User: The target is the bacterial ribonuclease VapC: MVLVDTSIWIDFLQHPASQHADRLEDLIREHNRATVCGIILQEVLQGIRDRRSYTAAKERLTNLPYLDMNMQVYLEAASLYRSLRAQGITVPSADTSIAALAILNRIPLYTRDRHFGVIAELGGLVLYS

The starting minibinder is: GEEAEEEAEALRQDILLLKLEALQQIAQTDQEIERKRREIGSEAEFERVKAALDADLEAFLRDIDARKAEVERRLREVEQ

The two are predicted to dock like this:
């Protein structure tokens, strides 16, 4: 299983001929290995303006394996955020929540957002390559 | 120019819709297999029905891949 971040979904939607779009398609075709969470679902769908693309993306994304947030995920997210702040680094709290979800589920995160590279330096988060 | 860029954008949209159609068919096939798992009591009969559904999906995806490859070839011609 791979948690697929908003940045990869945006590439798939905006640059469907790209290598990242092809890799995402392969993850889904080969064993339905792509999963999402609520934050990623919301961020992807809220950014789609084209009605036809919105409808198609919504139907597909809501049928993927879905990871629920719980209290432990948010506690871990807060810990990650505090650790980064101690080093003078601020990232969006949505990013630490997504990272915490991946860490606690022991799955890699597929992303192009540099914030997750910074989070991964703390240890625990594995980035899909 | 502008006409080439408009054509490239239309071709990118076609690629996106083909990819989404492929992913939708995979989801629909998975749902049908699960429905048949609940309906068919014989394991031998279920495996036969599942194999047929998987074969239909594979044929569908081969068609999508062929159509996508043609659109991708045209996009390369328009862009470079």
């Amino acid at each position: 299983m791979v948690l697929v971040d908003t940045s990869i979904w945006i590439d798939f939607l905006q640059h469907p001929a790209s290598q990242h779009a092809d890799r995402l398609e392969d993850l889904i075709r080969e064993h339905n290995r792509a999963t999402v969470c609520g934050i990623i679902l919301q961020e992807v769908l809220q950014g789609i303006r084209d009605r036809r693309s919105y409808t198609a993306a919504k139907e597909r994304l809501t049928n993927l394996p879905y990871l629920d947030m719980n209290m432990q995920v948010y506690l871990e997210a807060a810990s990650l955020y505090r650790s980064l702040r101690a080093q003078g680094i601020t990232v969006p709290s949505a990013d630490t929540s997504i990272a915490a979800l991946a860490i606690l589920n022991r799955i890699p995160l597929y992303t192009r957002d540099r914030h997750f590279g910074v989070i991964a330096e703390l240890g625990g988060l594995v980035l899909y390559s | 120019g502008e006409e080439a860029e408009e054509e490239a954008e239309a071709l990118r949209q076609d690629i996106l819709l083909l990819k989404l159609e492929a992913l939708q068919q995979i989801a629909q096939t998975d749902q049908e297999i699960e429905r048949k798992r609940r309906e068919i009591g014989s394991e031998a009969e279920f495996e036969r029905v599942k194999a047929a559904l998987d074969a239909d999906l594979e044929a569908f995806l081969r068609d999508i891949d062929a159509r996508k490859a043609e659109v991708e070839r045209r996009l390369r011609e328009v862009e470079q």

Expert: Every structure and binding outcome here is a prediction, with no experimental affinity data behind it.

User: Binder Ala27, in the first helix, just grazes target Arg60. Does Ala27Lys make a better or a worse binder?

Expert: A worse one, by prediction. No reliable bound arrangement emerges. A long, positive side chain may be hard to fit beside the target's arginine.

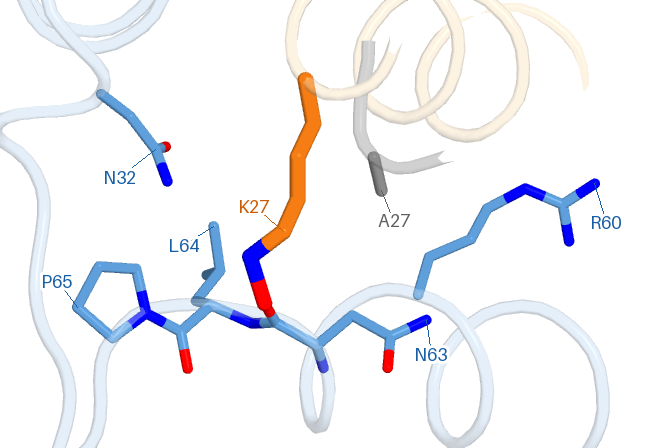
Ala27Lys near target Arg60 and Asn63, with the old side chain gray, the new one orange and target residues blue. Each close-up shows one of several predicted models, with close polar atoms joined by dashes; a bond that most other predictions lack is treated as absent in the text.

User: Binder Leu23 lies against target Phe12, Ile28 and Arg60, with a backbone-mediated hydrogen bond to Arg60. Asp65, in the second helix, forms a salt bridge with target Arg29 near the like-charged Glu25. Could Leu23Met with Asp65Tyr cost the binder some grip?

Expert: Yes, the predicted grip loosens, and the binder's placement becomes uncertain. Altered hydrophobic packing or the missing charge could be responsible, but this trial cannot separate them.

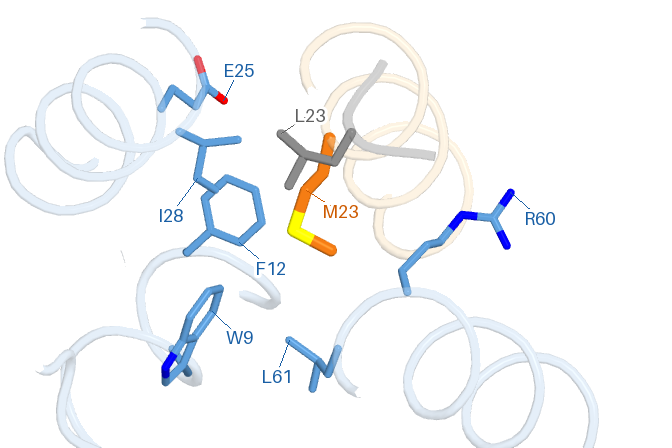
Leu23Met among target Phe12, Ile28 and Arg60.

User: Binder Ile64, in the second helix, only brushes target Arg29. Is the Ile64Asp variant going to bind worse?

Expert: Yes, it is expected to, and it has no dependable docking position. Although aspartate could pair with arginine, losing isoleucine may weaken the packing between the binder's own helices.

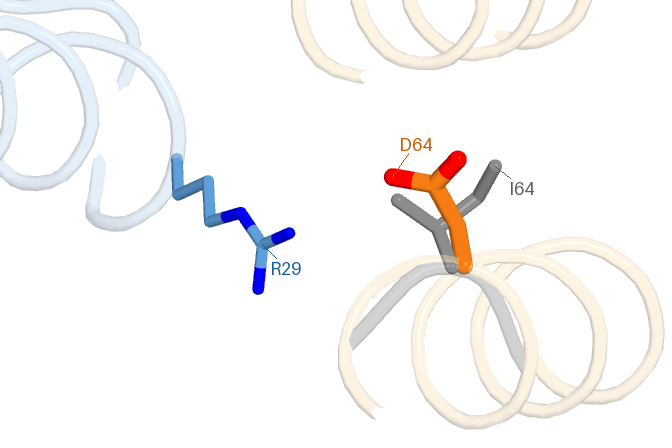
Ile64Asp near target Arg29, with the variant laid onto the parent's pose.

User: Is Leu23Gly, which removes the binder side chain lying against target Phe12 and Ile28, worse at binding than the parent sequence?

Expert: Yes, it is predicted to be worse, with no convincing complex. Glycine probably leaves that hydrophobic patch uncovered and makes the helix less stable.

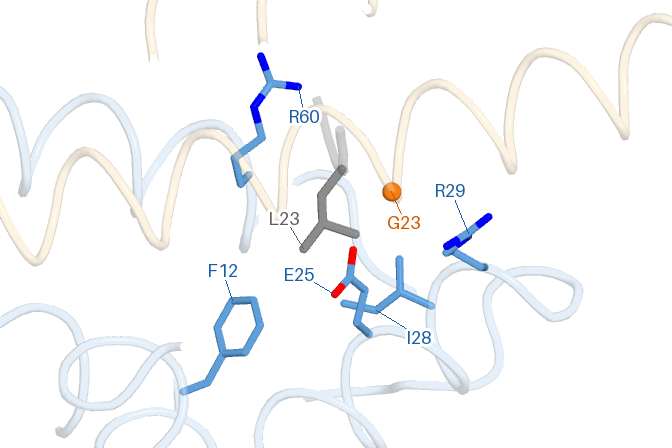
Leu23Gly beside target Phe12, Ile28 and Arg60.

User: Does Asp65Trp, replacing the binder's salt bridge partner for target Arg29, improve or worsen binding?

Expert: It worsens predicted binding, and the binder finds no clear seat. An aromatic ring can stack against arginine, but here it apparently cannot substitute for the negative charge.

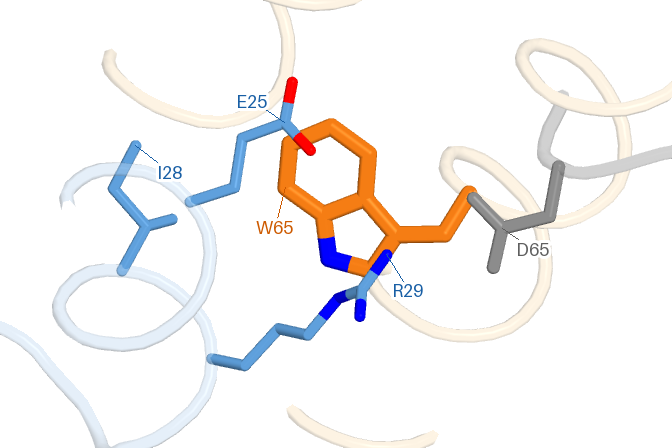
Asp65Trp near target Glu25, Ile28 and Arg29.

User: Binder Leu16, in the first helix, nestles against target Phe12, Leu13 and Pro16. Could Leu16Phe weaken the grip?

Expert: Yes, the computed grip slackens, and the binding geometry is unresolved. Phenylalanine is still hydrophobic, so its broad, rigid shape may be the difficulty.

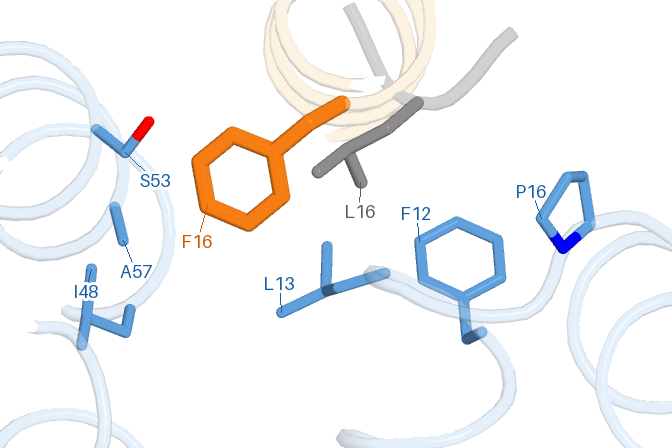
Leu16Phe beside target Phe12, Leu13 and Pro16.

User: Will Asp65Gln, at the binder position paired with target Arg29, bind worse?

Expert: Yes, worse in the prediction, without a trustworthy pose. Glutamine can hydrogen bond but is neutral, which suggests that polarity alone is not enough.

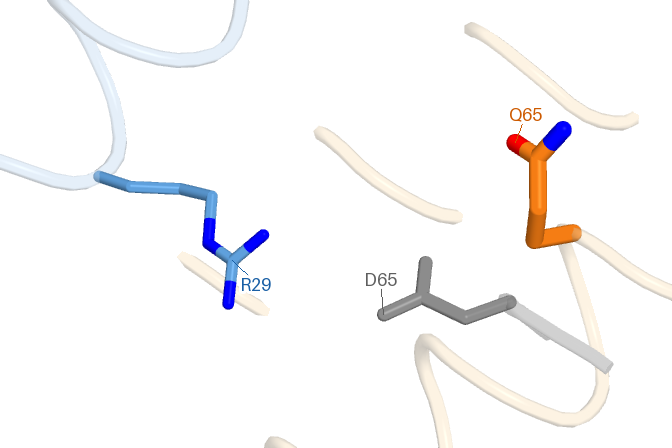
Asp65Gln near target Arg29.

User: Returning to the binder leucine against target Phe12, Leu13 and Pro16, is Leu16Trp worse than the parent sequence?

Expert: Yes, it is modelled as worse, and its placement is unclear. Like phenylalanine, tryptophan probably does not fit the space that leucine fills.

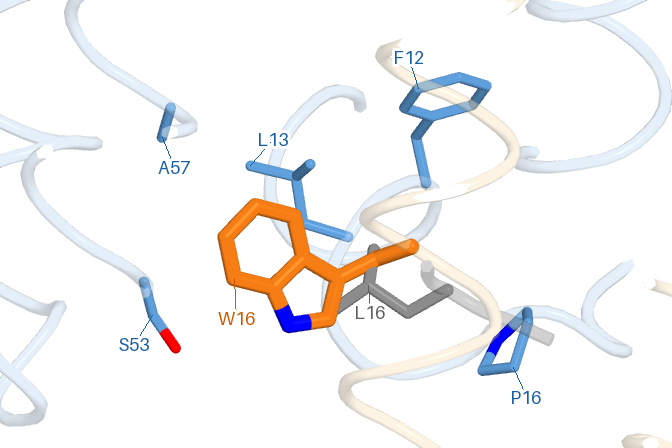
Leu16Trp beside target Phe12, Leu13 and Pro16.

User: Binder Gln24, in the first helix, hydrogen bonds to target Glu59. Does Gln24Arg make a better or a worse binder?

Expert: Neither; predicted binding stays comparable, and the parent sequence is kept. Arginine rests against Glu59 without the hydrogen bond or a salt bridge, so that hydrogen bond seems dispensable.

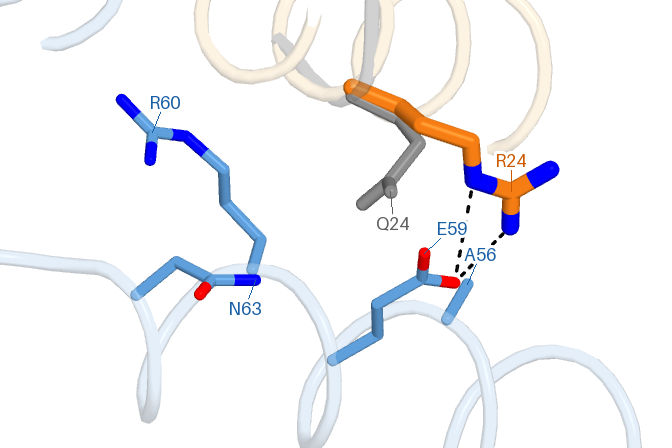
Gln24Arg near target Glu59 and Arg60.

User: Binder Ala27 makes only glancing contact with target Arg60. Could Ala27Gln cost some grip?

Expert: Yes, the expected grip loosens, with no well-defined complex. Neutral glutamine and positive lysine both do worse, so limited room is a likelier explanation than charge alone.

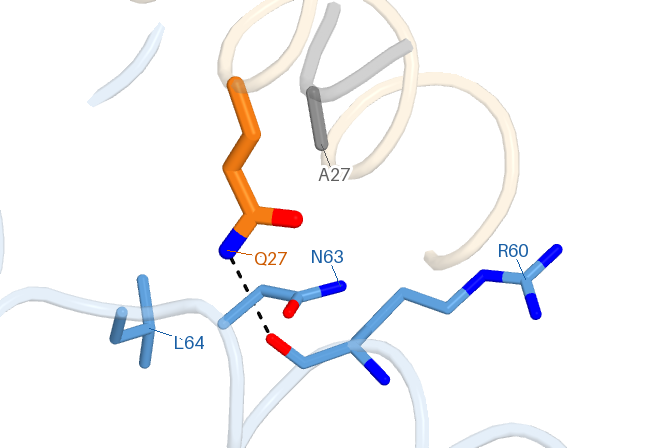
Ala27Gln near target Arg60, Asn63 and Leu64.

User: Binder Leu75, late in the second helix, hardly reaches target Ala17. Is Leu75Phe going to bind worse?

Expert: Yes, by prediction, and its docking is uncertain. So faint an original contact does not explain the result.

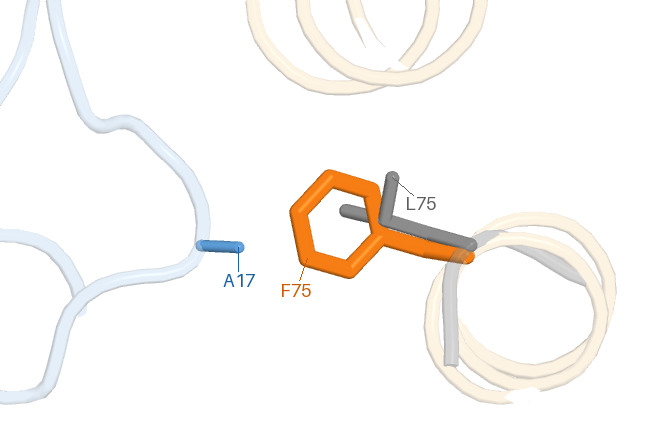
Leu75Phe near target Ala17, with the variant laid onto the parent's pose.

User: In the first helix, binder Lys19 touches target Phe12, Pro16 and Glu25, hydrogen bonds to the Pro16 backbone, and forms salt bridges with Asp22 and Glu25. Binder Ile26 leans on target Arg29. Is Lys19Arg with Ile26Val worse than the parent sequence?

Expert: No, it is predicted to be better, and both changes are carried forward. Arg19 keeps lysine's interactions and adds packing against target Ala21 and Asp22, while Val26 still meets Arg29. Arginine's broad charged group may suit this acidic patch, but neither change can be credited alone.

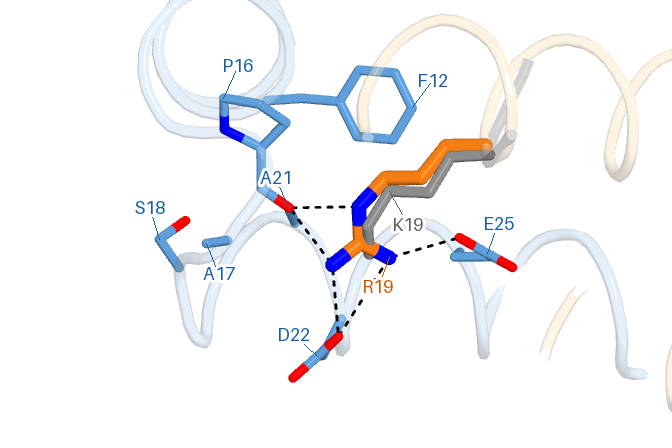
Lys19Arg among target Phe12, Pro16, Ala21, Asp22 and Glu25.

User: Binder Leu17, in the first helix, has no consistent contact with the target. Does Leu17Ala help or hurt?

Expert: It helps predicted binding and joins the parent sequence. Alanine makes no lasting contact either, and binder Arg19 stops packing against target Pro16. The contacts do not account for the gain.

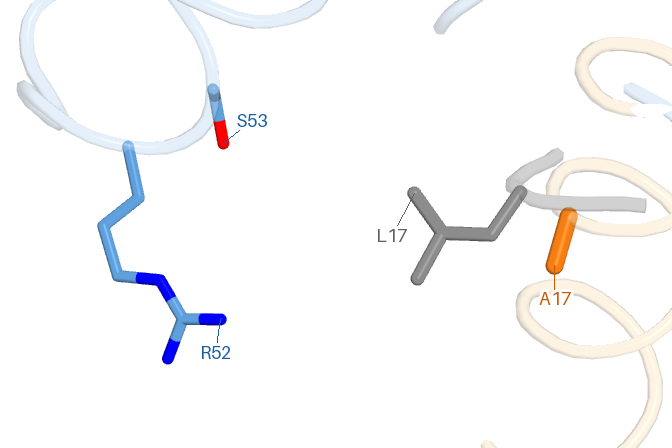
Leu17Ala with target Arg52 and Ser53.

User: Could Leu16Thr, at the binder position covering target Phe12, Leu13 and Pro16, loosen the grip?

Expert: Yes, the predicted grip loosens greatly. Threonine touches Leu13 and hydrogen bonds to its backbone, but loses Phe12 and Pro16. Binder Arg19 trades packing against target Asp22 and Glu25 for Pro16, while binder Leu23 and Val26 gain contact with target Arg60 and Asn32, respectively. These additions apparently cannot replace leucine's hydrophobic coverage.

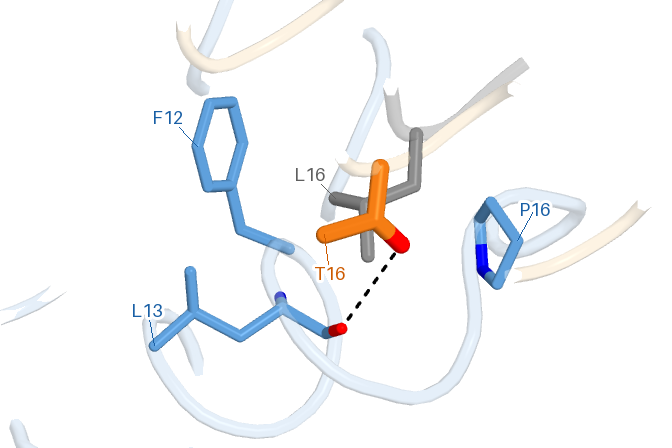
Leu16Thr beside target Phe12, Leu13 and Pro16.

User: Binder Asp65 still pairs with target Arg29. Is Asp65Ser going to bind worse?

Expert: Yes, far worse in the prediction, with no credible bound position. Small and large neutral replacements both do poorly, pointing to the salt bridge as what matters.

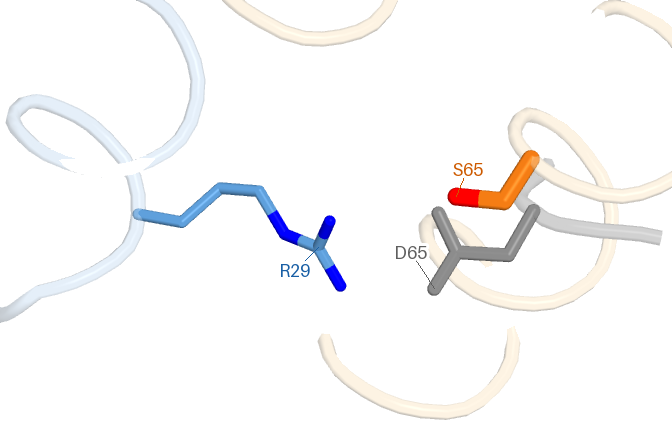
Asp65Ser near target Arg29.

User: Binder Glu72, in the second helix, sits close to the like-charged target Asp22. Is Glu72Phe worse than the parent sequence?

Expert: No, it is computed to be better, and the change is kept. Phenylalanine settles against Ala17 in a target loop. Both this nonpolar contact and relief of charge repulsion may contribute.

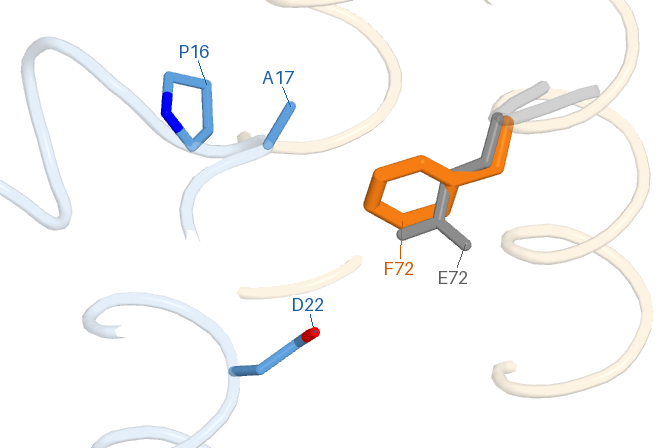
Glu72Phe near target Pro16, Ala17 and Asp22.

User: Binder Leu16 still contacts target Phe12, Leu13 and Pro16. Does Leu16Met make a better or a worse binder?

Expert: A much worse one, by prediction. Methionine holds only Leu13. Binder Arg12 and Arg19 pick up target Pro16, and Arg19 hydrogen bonds to the target's Phe12 backbone but loses packing against Ala21, Asp22 and Glu25. Taken with the aromatic and threonine results, this suggests the site needs leucine's branched shape as well as its hydrophobicity.

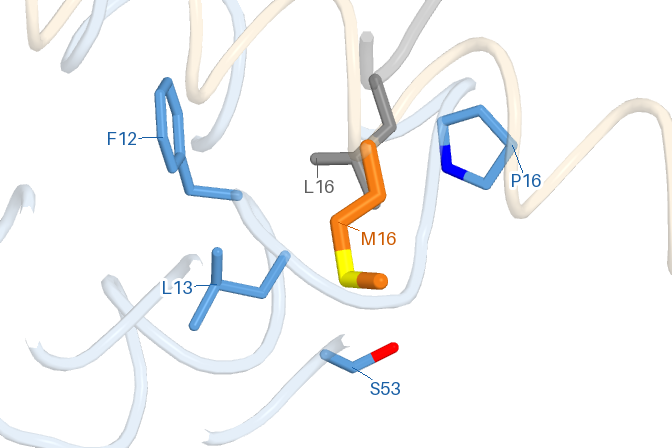
Leu16Met beside target Phe12, Leu13 and Pro16.

User: Binder Asp30, in the first helix, skims target Asn32. Could Asp30Met cost some grip?

Expert: No, the predicted grip tightens, and the change is carried forward. Methionine lies against Asn32, probably because its longer, flexible side chain reaches this loop more readily.

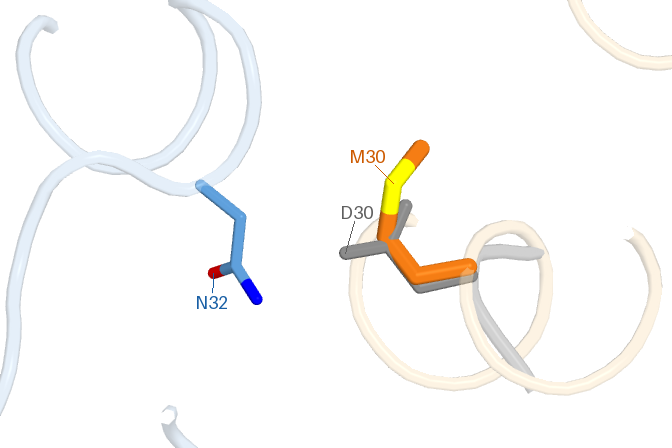
Asp30Met beside target Asn32.

User: Which design comes out best overall?

Expert: The one combining Leu17Ala, Lys19Arg, Ile26Val, Asp30Met and Glu72Phe. It is predicted to bind far better than the start, with a confidently modelled interface.

Its sequence is: GEEAEEEAEALRQDILALRLEALQQVAQTMQEIERKRREIGSEAEFERVKAALDADLEAFLRDIDARKAEVFRRLREVEQ

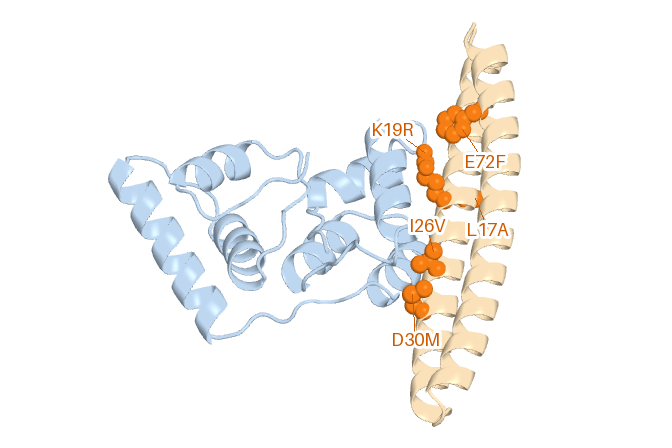
The final complex, with the target pale blue, the binder pale orange and side chains that differ from the start as orange spheres.

User: What does this target want from a binder?

Expert: The predictions favor a closely fitted hydrophobic center, with binder Leu16 against target Phe12, Leu13 and Pro16, and binder Leu23 against target Phe12 and Ile28. Around it they favor complementary charges: binder Arg19 with target Asp22 and Glu25, and binder Asp65 with target Arg29. Binder Lys68 also pairs with target Glu25, though it is never varied.

At the edges, they favor nonpolar over acidic side chains, with binder Met30 at target Asn32 and binder Phe72 at target Ala17. Alanine suits binder position 17, valine is accommodated at 26, and 24 accepts glutamine or arginine.

In the binder, they argue against aromatic, polar or unbranched replacements for Leu16, glycine at 23, longer side chains at 27, aspartate at 64, phenylalanine at 75, and removing the negative charge at 65.